Interviewer: A glutamate sits on one strand of this site, in a sheet rich in arginines. The target is NADH dehydrogenase [ubiquinone] 1 alpha subcomplex subunit 2, from Protostomia: MSVRLAGTALREIRIHVCQKSPASAGVRAFIENDYVGIKKANPQFPILIREASGIVPRVFARYEHGVERVATLEDLSRENVKSTITQLASQK

The starting binder is an antibody Fv: VH: EVQLVQSGAEVKKPGASVKVSCKASGYTFTDYNIHWVRQAPGQGLEWIGYIDPEDDRKTYARKFQGRVTMTADTSTSTVYMELSSLRSEDTAVYYCARTDDMSVYTLGYWGQGTLVTVSS VL: DVQVTQSPSSLSASVGDRVTITCRSSQSDSFLQYDSLYSWYLHKPGKAPQLLIYEASKRESGVPDRFSGSGSGTDFTLTISSLQPEDFATYYCQQGQVLPATFGQGTKVEIK

Modelled complex:
Amino acid sequence: MSVRLAGTALREIRIHVCQKSPASAGVRAFIENDYVGIKKANPQFPILIREASGIVPRVFARYEHGVERVATLEDLSRENVKSTITQLASQK
Amino acid sequence: EVQLVQSGAEVKKPGASVKVSCKASGYTFTDYNIHWVRQAPGQGLEWIGYIDPEDDRKTYARKFQGRVTMTADTSTSTVYMELSSLRSEDTAVYYCARTDDMSVYTLGYWGQGTLVTVSS
Amino acid sequence: DVQVTQSPSSLSASVGDRVTITCRSSQSDSFLQYDSLYSWYLHKPGKAPQLLIYEASKRESGVPDRFSGSGSGTDFTLTISSLQPEDFATYYCQQGQVLPATFGQGTKVEIK
């Protein structure tokens, strides 16, 4: 259900989403159905959501020691968005 | 028209520091990241790091961690890169570059370059 | 850091030739296989680098149709379909999936 983010190398997650586009539909569904649970499980962890018209949906992970990763979320299902974020949380 | 204008060439001795400026114009300064890339003589392009002028977020390549500092002055739309403890291997042309409108970490607009020469 | 290797390091070609340059990244990071956040740049002595291709296959505005990019996973290709006099330059690929971002070592395209 919820993704563990605290106690890992991960420092911050940023998510880009378009309010209307079909490309962001999976990300919107993730935010609507999964985000609150993840935030409740990780109340001190920064998760930043940016909405902009026409933006390509992506997730940005910042880790210790200046490492950053980005994954494109365009046209992904809700489940695949959650899986992508879970996998990023397991990285260093 | 997007423009990045860099400060002039510098000659330094080993152990010194250099601070290169990059003045941006033609767009909203705080909307885009500025990256720094260098090219040593006879070598390829090497990424140094970036700064986000909006919130002062920075990321440096590991090779430069501890020796490089990037700053942004929003009042003058200028980014600075300072490299300390200079060695002869730091002789290079240093470029600032702005991210492209359409992509991530891709550099669409470049400054003219600043030659930094480190000679003993 | 993700290592990026271009092939060949240099080539000689004539105007009108088809030129192909490849870029391969190390597979030390599993997310490189899911995205195509690779770019190609043209660089001439005394000038700033110029972006040609972003996101593996998308042509930057103002870049001629003879430049195309392709690839996925860890293997990417820049193709110049008919080489022109202004195309003699050094070409760099860049991975932008993981910071620190890394450039290939460059491919010098020389006139024959």
């Amino acid at each position: 259900m919820s993704v563990r983010l605290a106690g890992t190398a991960l420092r911050e997650i940023r998510i880009h989403v378009c309010q209307k586009s079909p490309a962001s539909a999976g990300v919107r569904a993730f935010i609507e159905n999964d985000y609150v649970g993840i935030k409740k499980a990780n109340p001190q962890f920064p998760i930043l959501i940016r909405e902009a018209s026409g933006i390509v949906p992506r997730v940005f992970a910042r880790y210790e020691h200046g490492v950053e990763r980005v994954a494109t979320l365009e046209d992904l299902s809700r489940e695949n968005v959650k899986s992508t974020i879970t996998q990023l949380a397991s990285q260093k | 028209e997007v423009q990045l204008v860099q400060s002039g060439a510098e000659v330094k001795k080993p152990g010194a520091s250099v601070k290169v400026s990059c003045k941006a114009s033609g767009y909203t300064f705080t909307d885009y990241n500025i990256h720094w890339v260098r090219q040593a003589p006879g070598q390829g392009l090497e990424w140094i790091g970036y700064i986000d002028p909006e919130d002062d977020r920075k990321t440096y390549a590991r090779k430069f961690q501890g020796r490089v500092t990037m700053t942004a002055d929003t009042s003058t739309s200028t980014v600075y890169m300072e490299l300390s403890s200079l060695r002869s291997e730091d002789t290079a042309v240093y470029y600032c570059a702005r991210t492209d409108d359409m992509s991530v970490y891709t550099l669409g607009y470049w400054g003219q370059g600043t030659l930094v020469t480190v000679s003993s | 850091d993700v290592q990026v290797t271009q092939s060949p390091s240099s080539l000689s070609a004539s105007v009108g030739d088809r030129v192909t340059i490849t870029c391969r990244s190390s597979q030390s990071d599993s997310f490189l296989q899911y995205d195509s956040l690779y770019s190609w740049y043209l660089h001439k002595p005394g000038k700033a680098p110029q972006l040609l291709i972003y996101e593996a296959s998308k042509r930057e505005s103002g870049v001629p149709d003879r430049f195309s990019g392709s690839g996925s996973g860890t293997d990417f290709t820049l193709t110049i379909s008919s080489l022109q006099p202004e195309d003699f330059a050094t070409y760099y690929c860049q991975q932008g999936q993981v910071l620190p971002a890394t450039f290939g070592q460059g491919t010098k395209v020389e006139i024959k």

How does it meet that glutamate?

Designer: Target Glu68 takes hydrogen bonds from H:Tyr50, H:Thr59 and H:Tyr105, and pairs backbones with L:Leu99. H: and L: mark the binder's heavy and light chains, residues without a prefix are the target's, and numbering is sequential along each chain. All structures and binding outcomes here are computed, not measured.

Interviewer: In CDR-H2, H:Thr59 also hydrogen-bonds to Arg62 and rests against Gly66. Does H:T59N weaken or strengthen binding?

Designer: Neither; predicted binding is steady. Asparagine keeps the Glu68 bond and trades Arg62 for the Gly66 backbone, probably an even exchange. The starting design remains the baseline, our best so far.

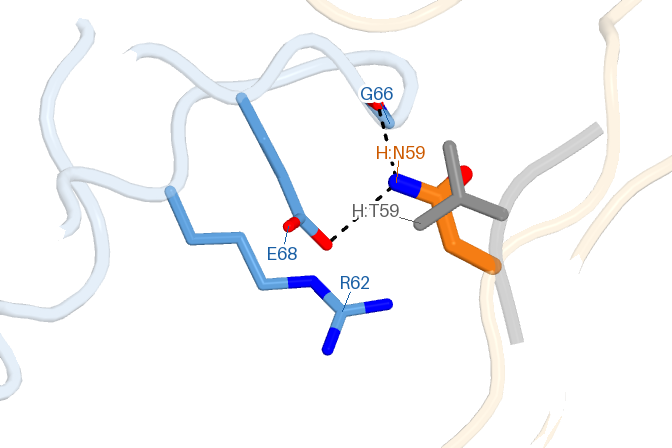
H:T59N near Arg62, Gly66 and Glu68, with the old side chain gray, the new one orange and target residues blue. These views use one predicted model apiece and draw its polar contacts as dashes; some don't hold up in repeat predictions, and the text doesn't count them.

Interviewer: H:Arg57 forms a salt bridge with Glu12 and lies against Arg14 and Arg62, while L:Ser36 has no consistent contact. Does H:R57T+L:S36W strengthen or weaken the complex?

Designer: It weakens it greatly in the prediction, and no reliable pose emerges. The missing positive charge or the bulky tryptophan could be responsible.

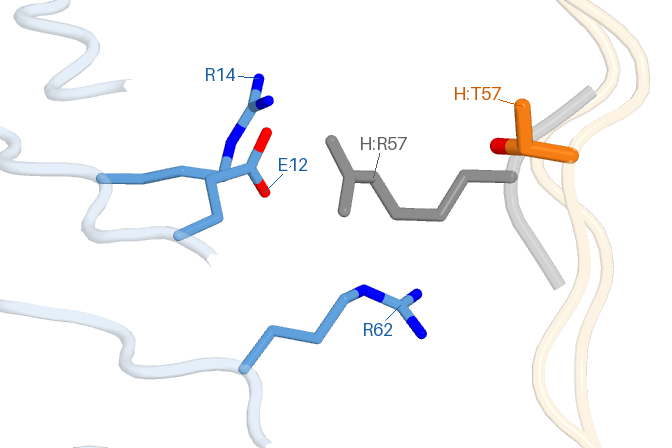
H:R57T overlaid on the baseline pose, with Glu12, Arg14 and Arg62.

Interviewer: L:Leu37, in CDR-L1, touches Val70. For L:L37I, which way does binding move?

Designer: No real change is predicted. Isoleucine touches Val70 too, plausibly because it offers a similar amount of hydrocarbon. Leucine stays.

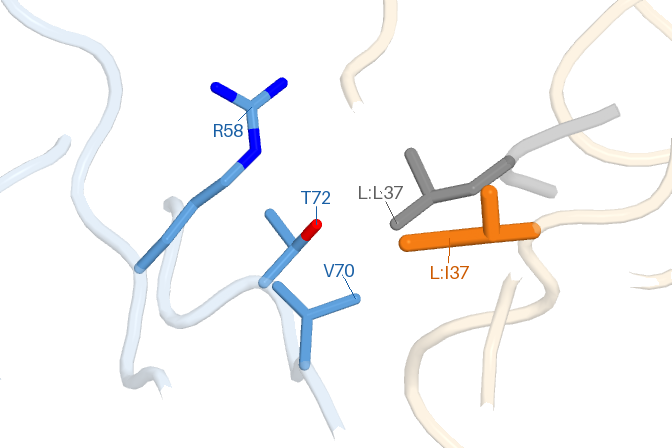
L:L37I with Arg58, Val70 and Thr72.

Interviewer: H:Tyr105, in CDR-H3, bonds to Glu68 and leans on Val70. What is the expected outcome of H:Y105R against the baseline?

Designer: Likely improved. Arginine keeps the Val70 contact, lies along Glu68, hydrogen-bonds to its backbone and forms a salt bridge with its side chain. Giving the glutamate a charged partner probably explains the gain. H:Y105R joins the baseline.

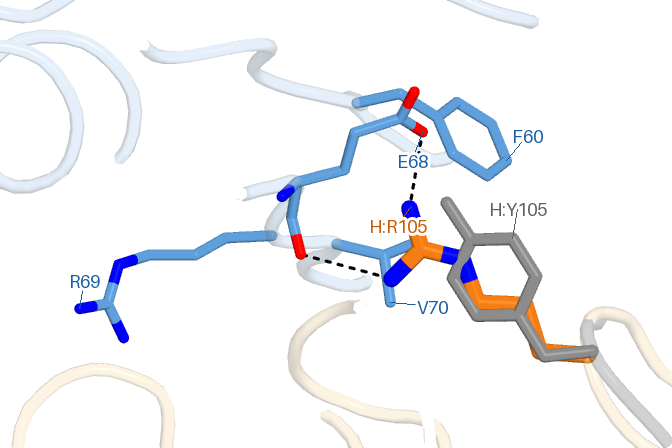
H:Y105R with Phe60, Glu68, Arg69 and Val70.

Interviewer: H:Arg57 pairs with Glu12, and L:Gly96 in CDR-L3 only grazes Val70. Does H:R57K+L:G96L weaken or strengthen binding?

Designer: It weakens predicted binding sharply, leaving the pose uncertain. Lysine keeps the charge but lacks arginine's flat guanidinium group, and leucine may not fit where glycine sits. Either could matter.

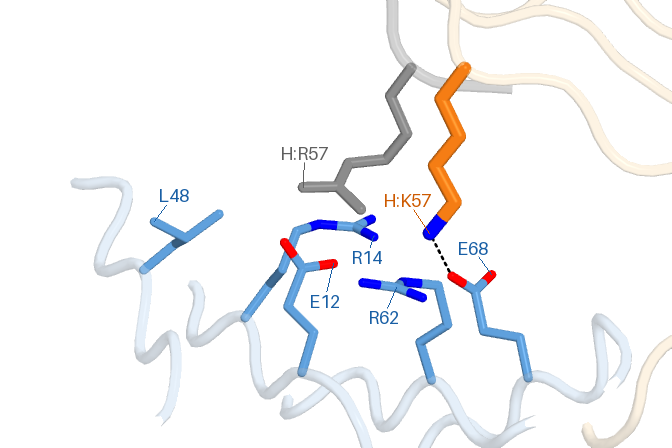
H:R57K with Glu12, Arg14, Arg62 and Glu68.

Interviewer: L:Phe31, in CDR-L1, rests against Gln87 on a helix and Gln91 beyond it. Does H:R57D+L:F31N, which also replaces Glu12's partner, strengthen or weaken the complex?

Designer: The modelled complex is far weaker, with no dependable pose. Aspartate might repel Glu12, and asparagine offers much less packing surface than a phenyl ring.

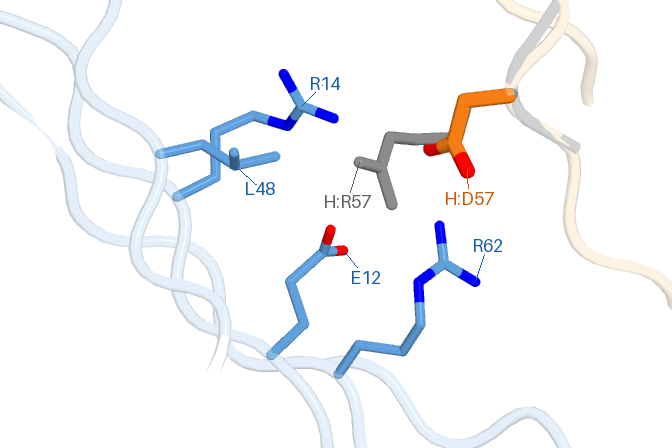
H:R57D overlaid on the baseline pose, with Glu12, Arg14 and Arg62.

Interviewer: In the current baseline, L:Leu37 just brushes Val70. In which direction does L:L37F take binding, if any?

Designer: Upward: predicted binding improves. The ring reaches Arg58, Val70 and Ala71, so it seems to fill space that leucine and isoleucine leave open. Elsewhere, H:Met102 gains a backbone hydrogen bond to Arg58, and H:Thr59 stops packing against Glu68. L:L37F is carried forward.

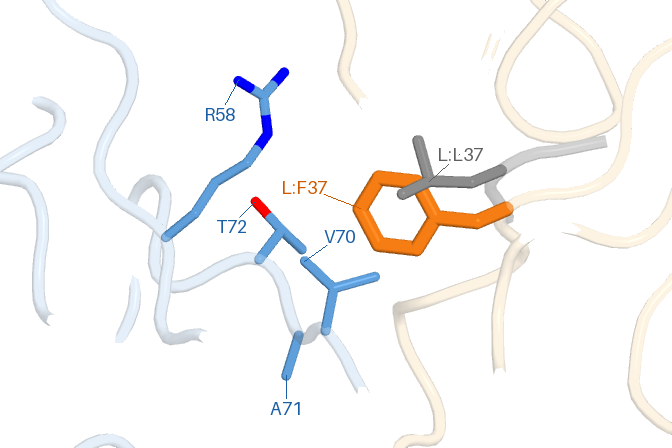
L:L37F with Arg58, Val70, Ala71 and Thr72.

Interviewer: H:Arg57 still bridges to Glu12, and L:Phe31 now touches Gln87, Leu88 and Gln91. How is H:R57S+L:F31D expected to compare with the baseline?

Designer: Likely impaired, severely, and the binder cannot be placed with confidence. Serine cannot make the salt bridge, and aspartate puts a charge where a ring meets the helix. Both may contribute.

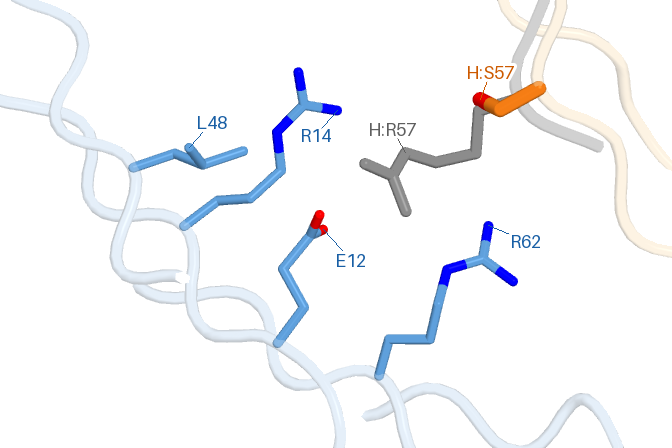
H:R57S overlaid on the baseline pose, with Glu12, Arg14 and Arg62.

Interviewer: L:Val98, in CDR-L3, sits against Arg69. Does L:V98I weaken or strengthen binding?

Designer: Neither, by prediction. Isoleucine meets the same arginine, and its extra carbon apparently finds nothing useful. Valine stays.

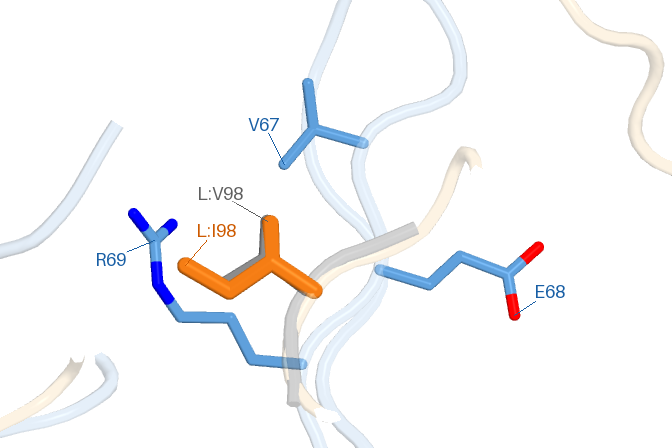
L:V98I with Val67, Glu68 and Arg69.

Interviewer: L:F31R changes only the ring lying on Gln87, Leu88 and Gln91. Does it strengthen or weaken the complex?

Designer: It weakens the predicted complex greatly, with no trustworthy pose. This single mutation shows that the position matters in its own right. The patch probably prefers a flat, nonpolar group to a flexible, charged one.

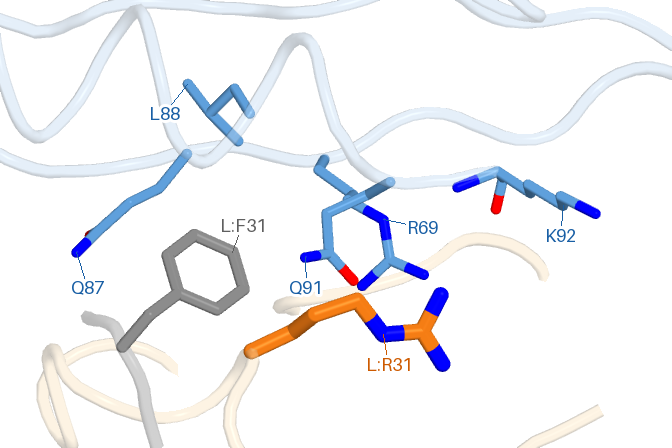
L:F31R overlaid on the baseline pose, with Arg69, Gln87, Leu88, Gln91 and Lys92.

Interviewer: H:Arg57 pairs with Glu12 but sits close to the like charges of Arg14 and Arg62. For H:R57Q alone, which way does binding go?

Designer: Downward: computed binding deteriorates steeply, and the pose is unresolved. Glutamine is polar but neutral, so any relief from repulsion seems to be outweighed by giving up the salt bridge.

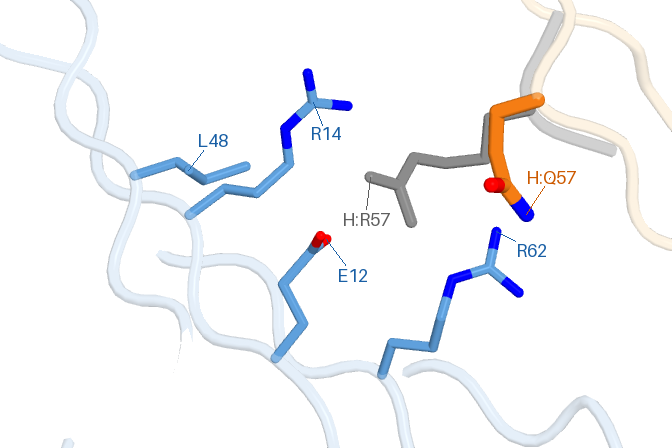
H:R57Q overlaid on the baseline pose, with Glu12, Arg14 and Arg62.

Interviewer: That arginine also presses against Arg62. What is the expected outcome of H:R57L?

Designer: Likely much impaired relative to the baseline, again without a reliable pose. A hydrophobic side chain fails as the amide does, which suggests that the position needs arginine's charge, its reach or both.

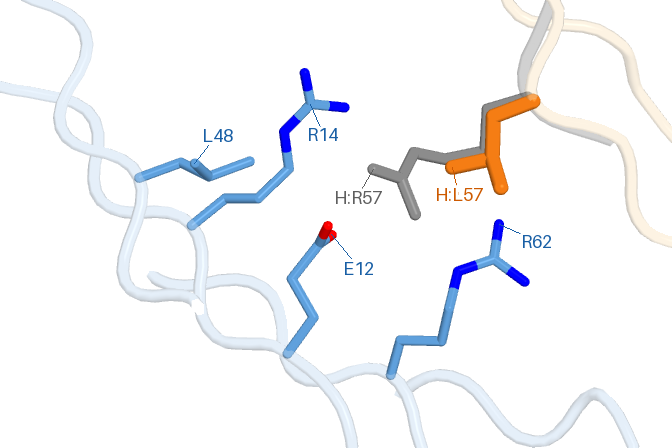
H:R57L overlaid on the baseline pose, with Glu12, Arg14, Leu48 and Arg62.

Interviewer: In CDR-H3, H:Met102 has its backbone bond to Arg58, and H:Val104 contacts Arg58 and Phe60. Does H:M102E+H:V104N weaken or strengthen binding?

Designer: It strengthens predicted binding. H:Glu102 settles against Ile55 in a target loop, while H:Asn104 has no lasting contact. Arg58 gains a salt bridge with H:Asp101 and packing from H:Ser103, and loses its bridge with L:Glu55. H:Arg105 also stops packing against Glu68. The benefit may come from this rearrangement around Arg58, though neither mutation can be credited alone. Both enter the baseline.

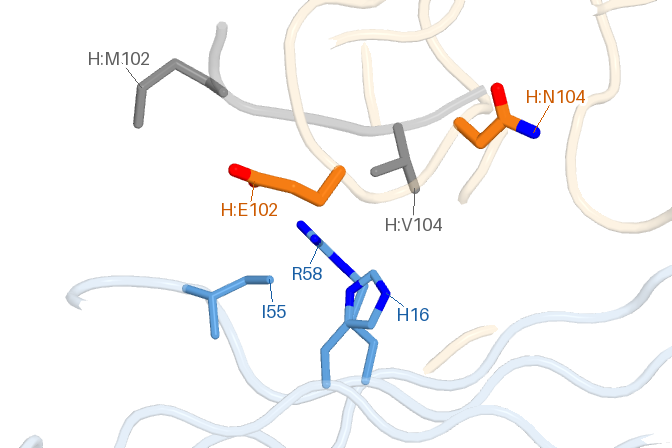
H:M102E+H:V104N with His16, Ile55 and Arg58, the previous binder overlaid on the new pose.

Interviewer: On this baseline, H:Arg57 still meets Glu12, Arg14 and Arg62, and L:Phe31 meets Gln87 and Gln91. Does H:R57D+L:F31N strengthen or weaken the complex here?

Designer: It weakens the modelled complex greatly here too, and the pose shifts. H:Asp57 finds no stable partner, while L:Asn31 makes a backbone hydrogen bond to Gln87. H:Tyr50 lets go of Glu68, and H:Asp55 loses its salt bridge with Arg14, so the damage appears to spread through CDR-H2.

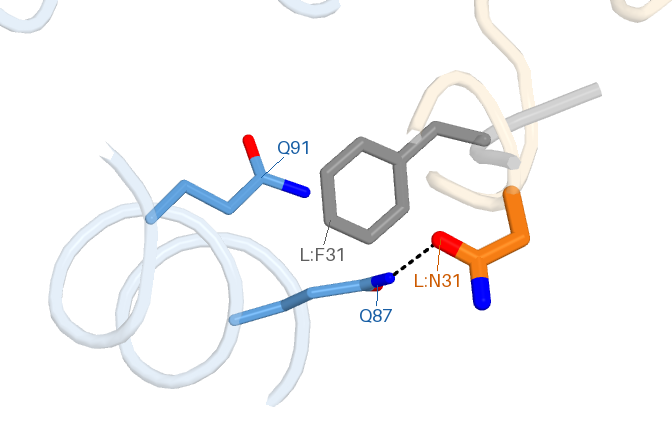
L:F31N with Gln87 and Gln91.

Interviewer: H:Ser103 lies against Arg58, and L:Phe37 now touches just Val70. For H:S103K+L:F37W, what is the direction of any change?

Designer: Downward, by a large predicted margin. Lysine reaches His16 and Phe60, and tryptophan contacts Arg58 and Val70. H:Arg105 picks up Arg69, but H:Glu102 loses Ile55. Another positive charge may suit this basic surface poorly, or the larger ring may crowd it; the pair leaves that open.

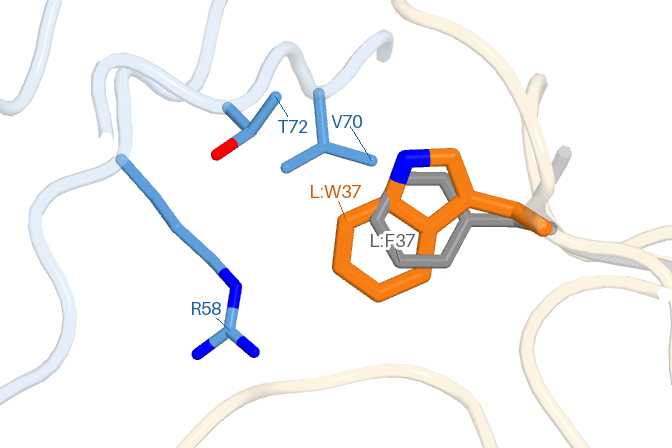
L:F37W with Arg58, Val70 and Thr72.

Interviewer: H:Tyr50 hydrogen-bonds to Arg62 and Glu68, while H:Arg105 bonds to the Glu68 backbone and touches Val70. What is expected of H:Y50N+H:R105L against the baseline?

Designer: Likely impaired, heavily, with no convincing pose. Two partners of Glu68 change at once. Asparagine may be too short to stand in for tyrosine, and leucine's side chain cannot donate a hydrogen bond.

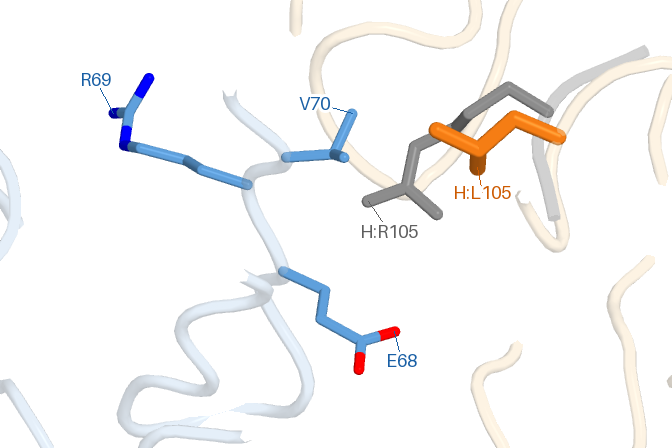
H:R105L with Glu68, Arg69 and Val70.

Interviewer: H:S103N changes only the serine resting on Arg58. Does it weaken or strengthen binding?

Designer: It weakens predicted binding. Asparagine contacts Phe60 instead, and Arg58 swaps its salt bridge with H:Asp101 for one with L:Asp35. L:Phe37 regains Arg58 and H:Lys58 gains a backbone bond to Arg62, but these apparently don't compensate. Like lysine, asparagine may be too large to preserve the loop's fit around Arg58.

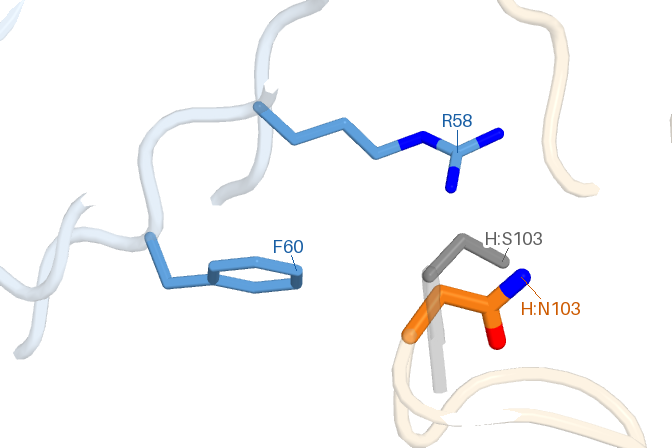
H:S103N with Arg58 and Phe60.

Interviewer: L:Tyr34, in CDR-L1, hydrogen-bonds to Gln87. Does L:Y34L strengthen or weaken the complex?

Designer: It weakens it in the prediction. Leucine makes no consistent target contact, presumably because it lacks tyrosine's length and hydroxyl. Tyrosine stays.

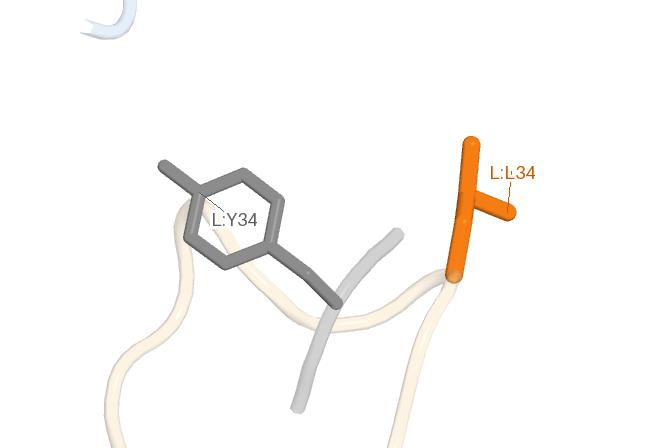
L:Y34L, with the previous binder overlaid on the new pose.

Interviewer: Which design comes out best overall?

Designer: The one carrying H:M102E+H:V104N+H:Y105R+L:L37F, which is predicted to bind far better than the start and has a confidently modelled interface: VH: EVQLVQSGAEVKKPGASVKVSCKASGYTFTDYNIHWVRQAPGQGLEWIGYIDPEDDRKTYARKFQGRVTMTADTSTSTVYMELSSLRSEDTAVYYCARTDDESNRTLGYWGQGTLVTVSS VL: DVQVTQSPSSLSASVGDRVTITCRSSQSDSFLQYDSFYSWYLHKPGKAPQLLIYEASKRESGVPDRFSGSGSGTDFTLTISSLQPEDFATYYCQQGQVLPATFGQGTKVEIK

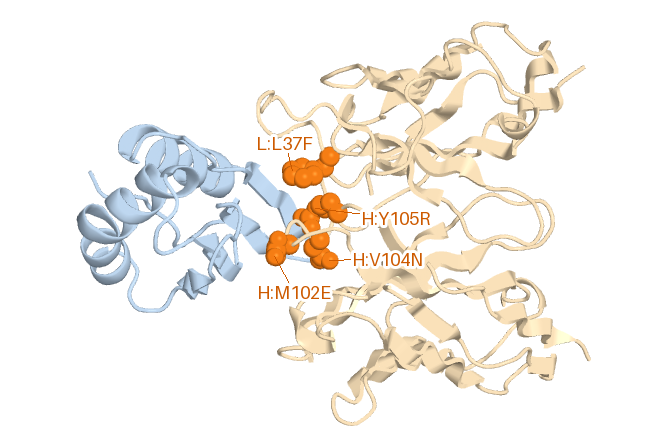
The whole final complex, with the target pale blue, the binder pale orange and side chains that differ from the start as orange spheres.

Interviewer: So what does this target want from a binder?

Designer: The predictions favor keeping H:Arg57 opposite Glu12, despite the neighbouring positive charges, and the ring of L:Phe31 against Gln87 and Gln91. Single mutations at either position are very costly. L:Tyr34 adds a useful hydrogen bond to Gln87.

Around Glu68, they favor hydrogen-bond donors: H:Tyr50, threonine or asparagine at H:59, and arginine over tyrosine at H:105, although that arginine ends up bonding to the backbone without its earlier salt bridge. Along the same strand, L:Gln97 and L:Leu99 bond to the target backbone, Val70 is better served by phenylalanine at L:37 than by leucine or isoleucine, and Arg69 accepts valine or isoleucine at L:98.

The favored design also meets the target's arginines with acids: H:Glu54 with Arg50, H:Asp55 with Arg14, H:Asp101 with Arg58 and L:Asp29 with Arg69, though no variant tests these directly. In CDR-H3, the predictions prefer a small serine at H:103, between H:Glu102 and H:Asn104, which are supported only as a pair.

They argue against neutralizing H:Arg57, putting a charge at L:31, enlarging H:Ser103 or replacing H:Tyr50 and H:Arg105 together. Nor should new contacts be taken as improvement, since a variant can gain several and still be predicted to bind worse.